Shaping a nanobody for a Levilactobacillus helix-turn-helix domain

A phenylalanine sits in a loop near the end of our target, a helix-turn-helix domain-containing protein from Levilactobacillus. Around its ring, the site offers hydrophobic side chains and several charges. Everything said here about binding is estimated from modeled structures, and none of it has been tested by experiment.

The target: MELAEIIGENLRVLMAVKQVTVSKVHQETNISRSTLATIKSGEFKMIQTRILETLANYFEVTVSQLVTPFKEEK

The starting nanobody: QVQLVESGGGLVQAGGSLKVSCAASGRLFSNYSMAWFRQAPGKEREFVSGITYDGSTDYADSVKGRFTISRDNTKNTVSLQMDSLKPEDTAVYYCAAIFLSTTPLTLAEKYDYWGQGTQVTVSS

Structure prediction before any mutation:
């Protein structure tokens, strides 16, 4: 799985777990809705480290966790 | 979403032991940090013990050495073994969960999911 696909999946999981929408994340972080949608898709070639740090802080995880697949249990 | 259900509460004499368990439903349990809080009548909810997603544990000073927290990621459970119980341990025990979090386990307001609680009563 490519890095962008990992980040996109992890963002989708975090949003589901925290029950937040793109609009809510935009409101709380000032990251544009279009940028959030692109990141969620997992189909991007570049992402600013500042955006990774902002998302990690918002979701209260580390950047390492954001770029690493979450553990599957079954 | 995760749903949490506590079990194993009951009545026990002082000096006795009891094990409470928390069953979690939902995906990705091994990525959740889990904690036990308790609330006695007329008192604030207080931290008892927690276990991070990666297995690190923490205990309130009042229970350290007497209580042991553990998790089983294959059964989606977290358990609290309570030994040398005292009447002051009487409370409703609540299970709580937070995904991955970098925040301290002791901060009740940070937990996203809570169980309904199980009553533990320790008689003199």
């Amino acid at each position: 799985m490519e890095l962008a696909e990992i980040i996109g999946e992890n963002l989708r999981v975090l949003m589901a777990v925290k029950q937040v929408t793109v609009s809510k994340v935009h409101q709380e972080t000032n990251i544009s809705r279009s940028t959030l949608a692109t990141i969620k898709s997992g189909e991007f070639k570049m992402i600013q480290t500042r955006i990774l740090e902002t998302l990690a802080n918002y979701f209260e995880v580390t950047v390492s966790q954001l770029v690493t697949p979450f553990k599957e249990e079954k | 979403q995760v749903q949490l259900v506590e079990s194993g509460g009951g009545l026990v004499q002082a000096g006795g032991s009891l094990k409470v368990s928390c069953a979690a439903s939902g995906r990705l349990f091994s990525n959740y940090s889990m904690a036990w809080f308790r609330q006695a009548p007329g008192k604030e909810r207080e931290f008892v013990s927690g276990i991070t997603y990666d297995g690190s544990t923490d205990y309130a000073d009042s229970v350290k050495g007497r209580f042991t927290i553990s998790r089983d990621n294959t059964k989606n459970t977290v358990s609290l073994q309570m030994d040398s119980l005292k009447p002051e341990d009487t409370a409703v025990y609540y299970c709580a969960a937070i995904f991955l979090s970098t925040t301290p386990l002791t901060l009740a307001e940070k937990y996203d999911y809570w169980g309904q609680g199980t009553q533990v009563t320790v008689s003199s």

Numbering runs sequentially along each chain, without an antibody scheme. That phenylalanine is the target's F70; its L14, V17, K18 and Q65 lie in helices, and E60, V61 and K71 to E73 in loops. Each step mutates the incumbent, the best nanobody so far.

In CDR3, the binder's F99 rests against the target's V13, L14, V17 and F70. Gain, loss or no change from F to I at position 99? A predicted gain, and this becomes the incumbent. I99 keeps all those partners but V13. The binder's L28 and N31 now reach F70 and its K110 presses against E60, although its Y113 loses a hydrogen bond to V17's backbone. The smaller hydrophobic side chain may let the loops settle closer.

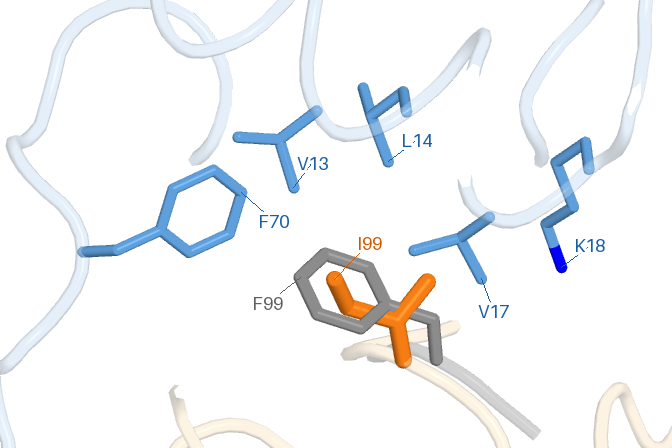
F to I at position 99 near V13, L14, V17, K18 and F70, with the old side chain gray, the new one orange and target residues blue. In every panel, a dashed line is a polar contact in that particular model; the discussion ignores those that don't recur across predictions.

The binder's F29, in CDR1, grazes the target's E73, and its S101, in CDR3, grazes E60 and V61. How would binding shift with F to S at position 29 and S to I at position 101? It would probably weaken greatly. No reliable pose emerges, and either mutation could be responsible.

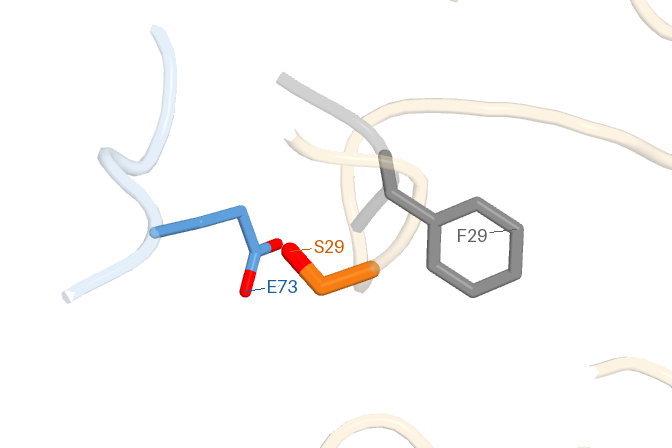
F to S at position 29, overlaid on the earlier pose, near the target's E73.

What is the expected affinity change for F to P at position 29 alone, where the ring only brushes the target's E73? A large decrease, with no dependable pose. So faint a contact hardly explains this; perhaps the phenylalanine supports the shape of CDR1.

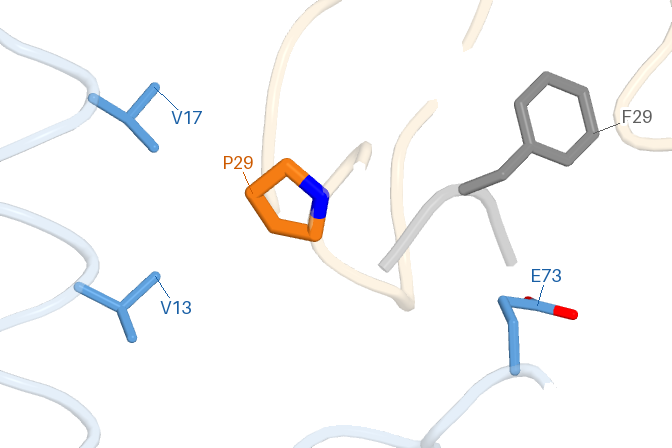
F to P at position 29, overlaid on the earlier pose, near the target's V13, V17 and E73.

The binder's N31, in CDR1, lies against the target's F70 and K71 and hydrogen-bonds to K71's backbone. Keep, cut or indifferent on N to T at position 31? Cut; predicted binding worsens sharply. The complex cannot be placed with confidence. Threonine is polar too, but may be too short to replace the amide.

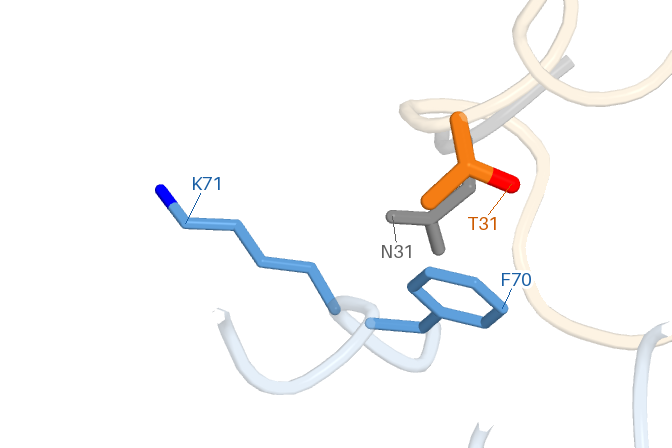
N to T at position 31, near the target's F70 and K71.

Next door, the binder's Y32 just skims the target's V17. Gain or loss from Y to W at position 32? A large predicted loss. W32 does pack against V17, and the binder's L28 meets E72, but its I99 loses F70 and its Y113 loses V17. The bigger ring seems to win its contact at the expense of CDR3.

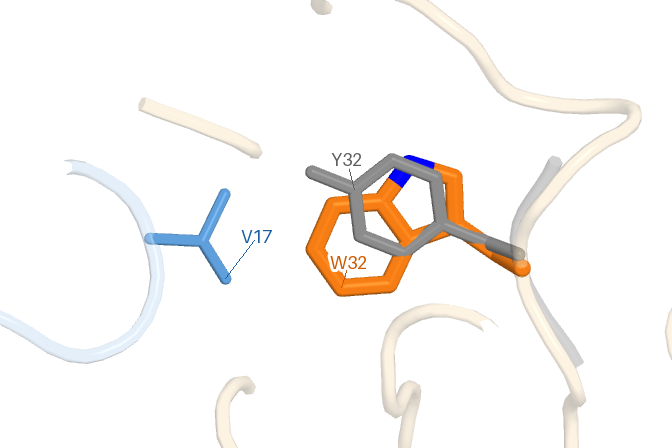
Y to W at position 32, near the target's V17.

The binder's Y53, in CDR2, hydrogen-bonds to the target's Q65, while its S101 skims E60 and V61. How would binding respond to Y to V at position 53 with S to T at position 101? It would probably strengthen, and both mutations pass into the incumbent. V53 has no stable target contact, and T101 only brushes E60. The contacts do not explain the gain, and neither mutation can take the credit alone.

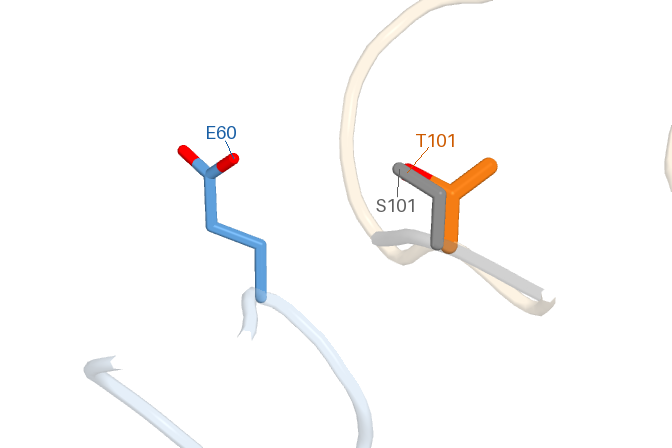
S to T at position 101, near the target's E60.

The binder's D54, also in CDR2, has no lasting contact with the target. What affinity change do we expect from D to W at position 54? A large decrease. No trustworthy pose remains. There is no lost contact to blame, though a bulky ring might disturb the loop.

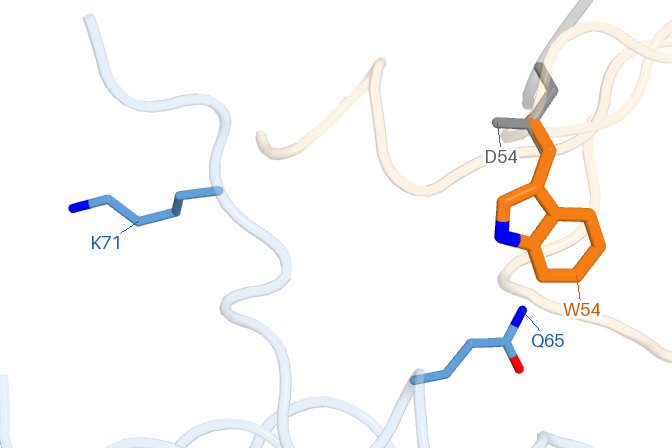
D to W at position 54, near the target's Q65 and K71.

Return to the binder's N31, with its hold on the target's F70 and K71. What is your call on N to S at position 31? Cut; predicted binding worsens, though less severely than with threonine. S31 scarcely meets either partner and loses the backbone hydrogen bond, while the binder's L28 picks up E72. Asparagine's reach again appears to matter.

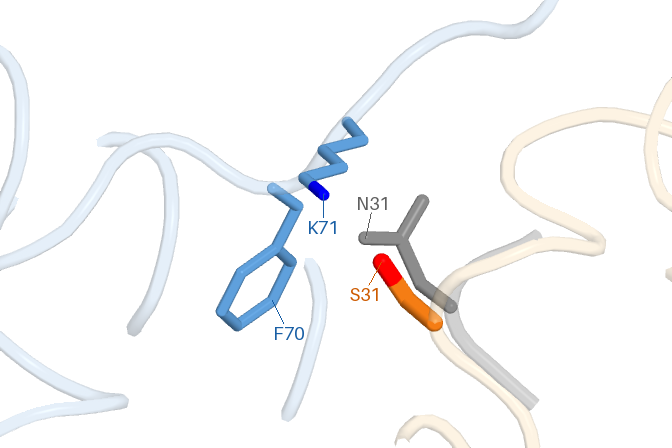
N to S at position 31, near the target's F70 and K71.

In CDR3, the binder's D112 packs against the target's V17 and K18 and forms a salt bridge with K18; its F29 grazes E73. Gain or loss from F to V at position 29 with D to A at position 112? A large predicted loss, without a credible pose. Alanine cannot pair with the lysine's charge, but the missing ring could matter as much.

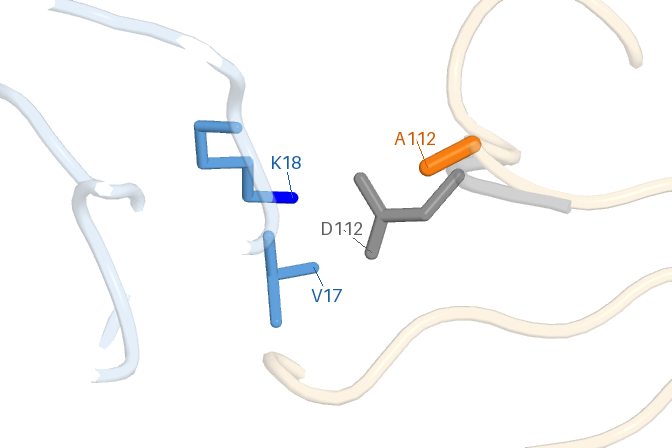
D to A at position 112, overlaid on the earlier pose, near the target's V17 and K18.

The binder's I99 covers the target's L14, V17 and F70, and its L100 covers V61, Q65 and F70. How would binding shift with I to V at position 99 and L to P at position 100? It would likely weaken greatly. The model finds no convincing pose. Both mutations trim hydrophobic bulk, and proline restricts the backbone, but we cannot separate their effects.

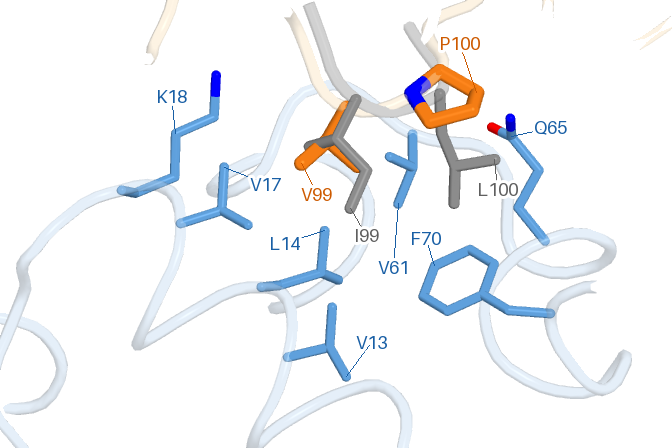
I to V at position 99 and L to P at position 100, near the target's L14, V17, V61, Q65 and F70.

What is the expected affinity change for L to N at position 100, where leucine meets the target's V61, Q65 and F70? A large decrease. N100 packs against Q65 and hydrogen-bonds to it, but loses V61 and F70. The binder's T103 trades packing against E60 for a hydrogen bond. These polar links apparently cannot repay the lost hydrophobic contact.

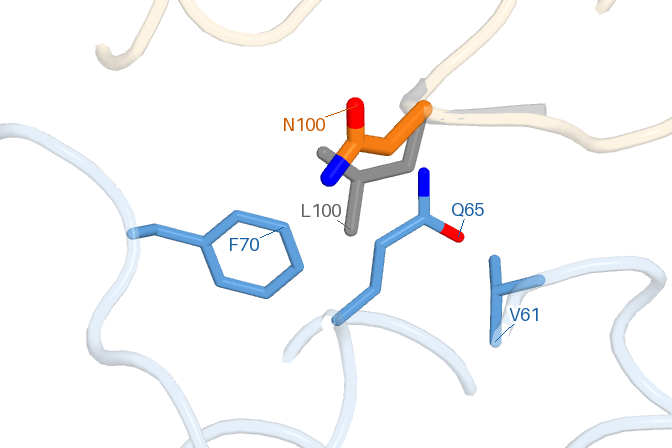
L to N at position 100, near the target's V61, Q65 and F70.

The binder's I99 sits on the target's L14, V17 and F70, and its D112 meets V17 and pairs with K18. Keep or cut I to L at position 99 with D to F at position 112? Cut; predicted binding falls steeply, and the pose is uncertain. The changed branching, the lost charge or the added ring could each be the cause.

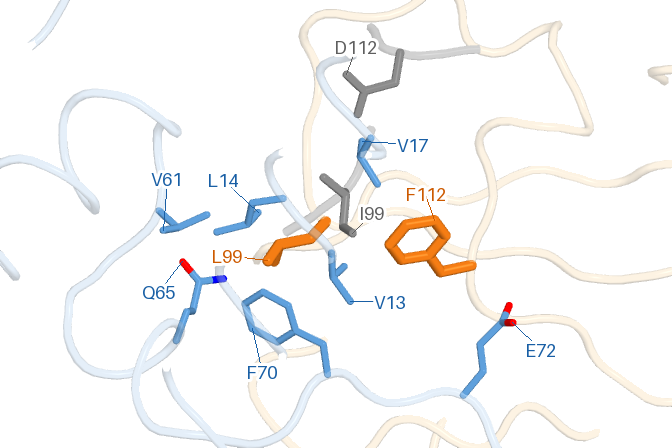
I to L at position 99 and D to F at position 112, near target residues including L14, V17 and F70.

Gain or loss from I to A at position 99 alone, opposite the target's L14, V17 and F70? A large predicted loss. No reliable pose survives. A methyl group is presumably too small to span the three partners.

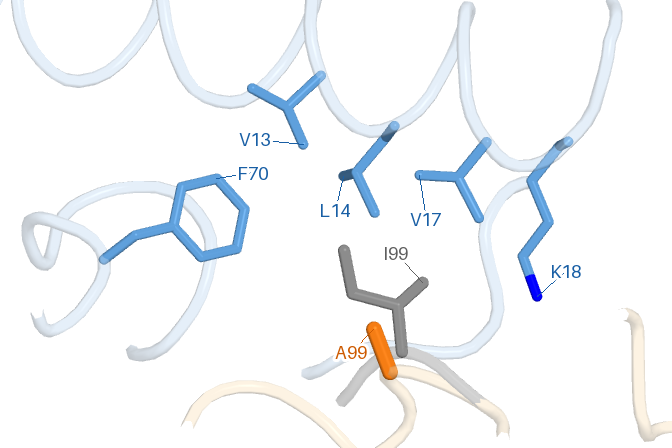
I to A at position 99, overlaid on the earlier pose, near the target's V13, L14, V17, K18 and F70.

How would binding shift with F to I at position 29, where the ring skims the target's E73? It would likely weaken greatly. I29 makes no steady target contact. The binder's S30 gains K71, but its R27 loses a salt bridge with E72 and its I99 loses F70. Hydrophobicity alone seems insufficient: the ring may position its neighbors.

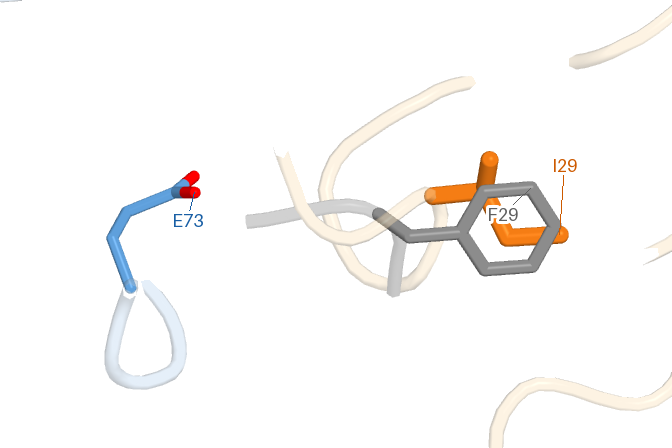
F to I at position 29, near the target's E73.

What affinity change do we expect from Y to H at position 32, where tyrosine brushes the target's V17? A large decrease. H32 holds no stable contact, and the nanobody shifts on the target. With both a larger and a smaller ring faring badly, tyrosine may fit this space particularly well.

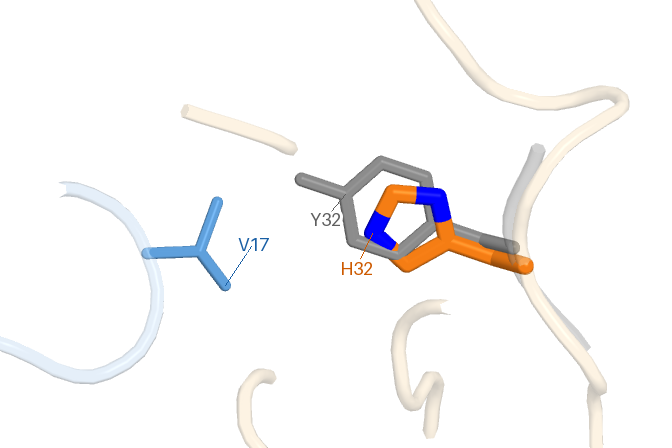
Y to H at position 32, near the target's V17.

The binder's K110, in CDR3, packs against the target's E60 and forms a salt bridge with it; its F29 grazes E73. What is your call on F to N at position 29 with K to N at position 110? Cut; predicted binding worsens sharply, leaving no dependable pose. Asparagine cannot make that salt bridge, but replacing F29 can be costly by itself, so the lysine's share is unknown.

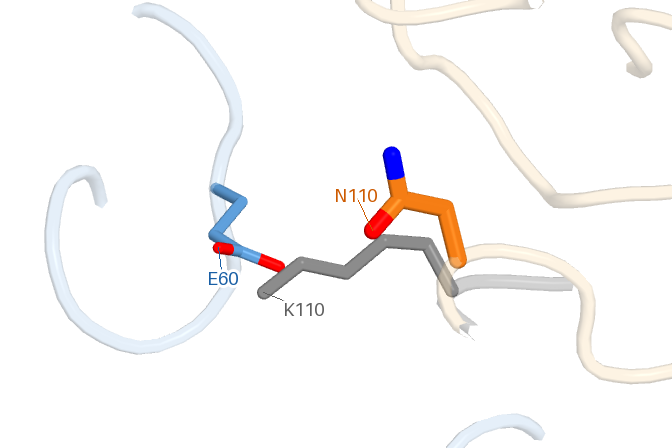
K to N at position 110, overlaid on the earlier pose, near the target's E60.

The best design overall carries F to I at position 99, Y to V at position 53 and S to T at position 101. It is predicted to bind far better than the start, with a confidently modeled interface.

Its sequence: QVQLVESGGGLVQAGGSLKVSCAASGRLFSNYSMAWFRQAPGKEREFVSGITVDGSTDYADSVKGRFTISRDNTKNTVSLQMDSLKPEDTAVYYCAAIILTTTPLTLAEKYDYWGQGTQVTVSS

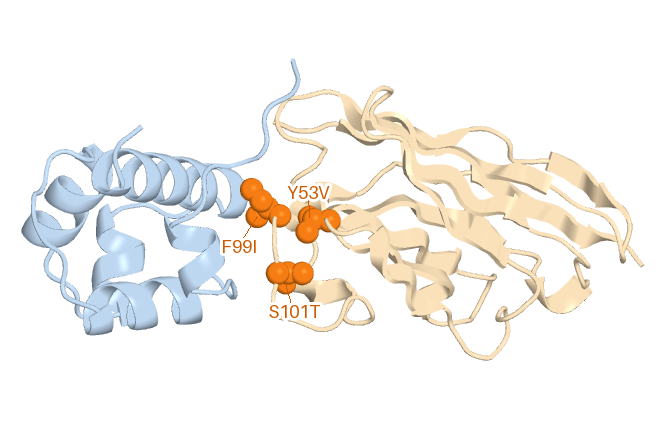
The final complex, with the target pale blue, the binder pale orange and side chains that differ from the start as orange spheres.

So what does this target want? The predictions favor a hydrophobic center around its F70: the binder's isoleucine at 99, also covering L14 and V17, and leucine at 100, also covering V61 and Q65. From CDR1, L28 meets F70 too, and asparagine at 31 reaches both that ring and K71's backbone.

Around this center, the model pairs the binder's R27, K110 and D112 with the target's E72, E60 and K18, respectively. The binder's T102 hydrogen-bonds to E60's backbone, its T103 packs against E60, and its Y113 rests on V17. None of these binder residues is mutated alone, so their individual worth is uncertain.

The predictions also favor keeping the binder's F29, Y32 and D54, despite little or no target contact. They argue against alanine at 99, a polar amide at 100, shorter side chains at 31, and tryptophan at 32 or 54.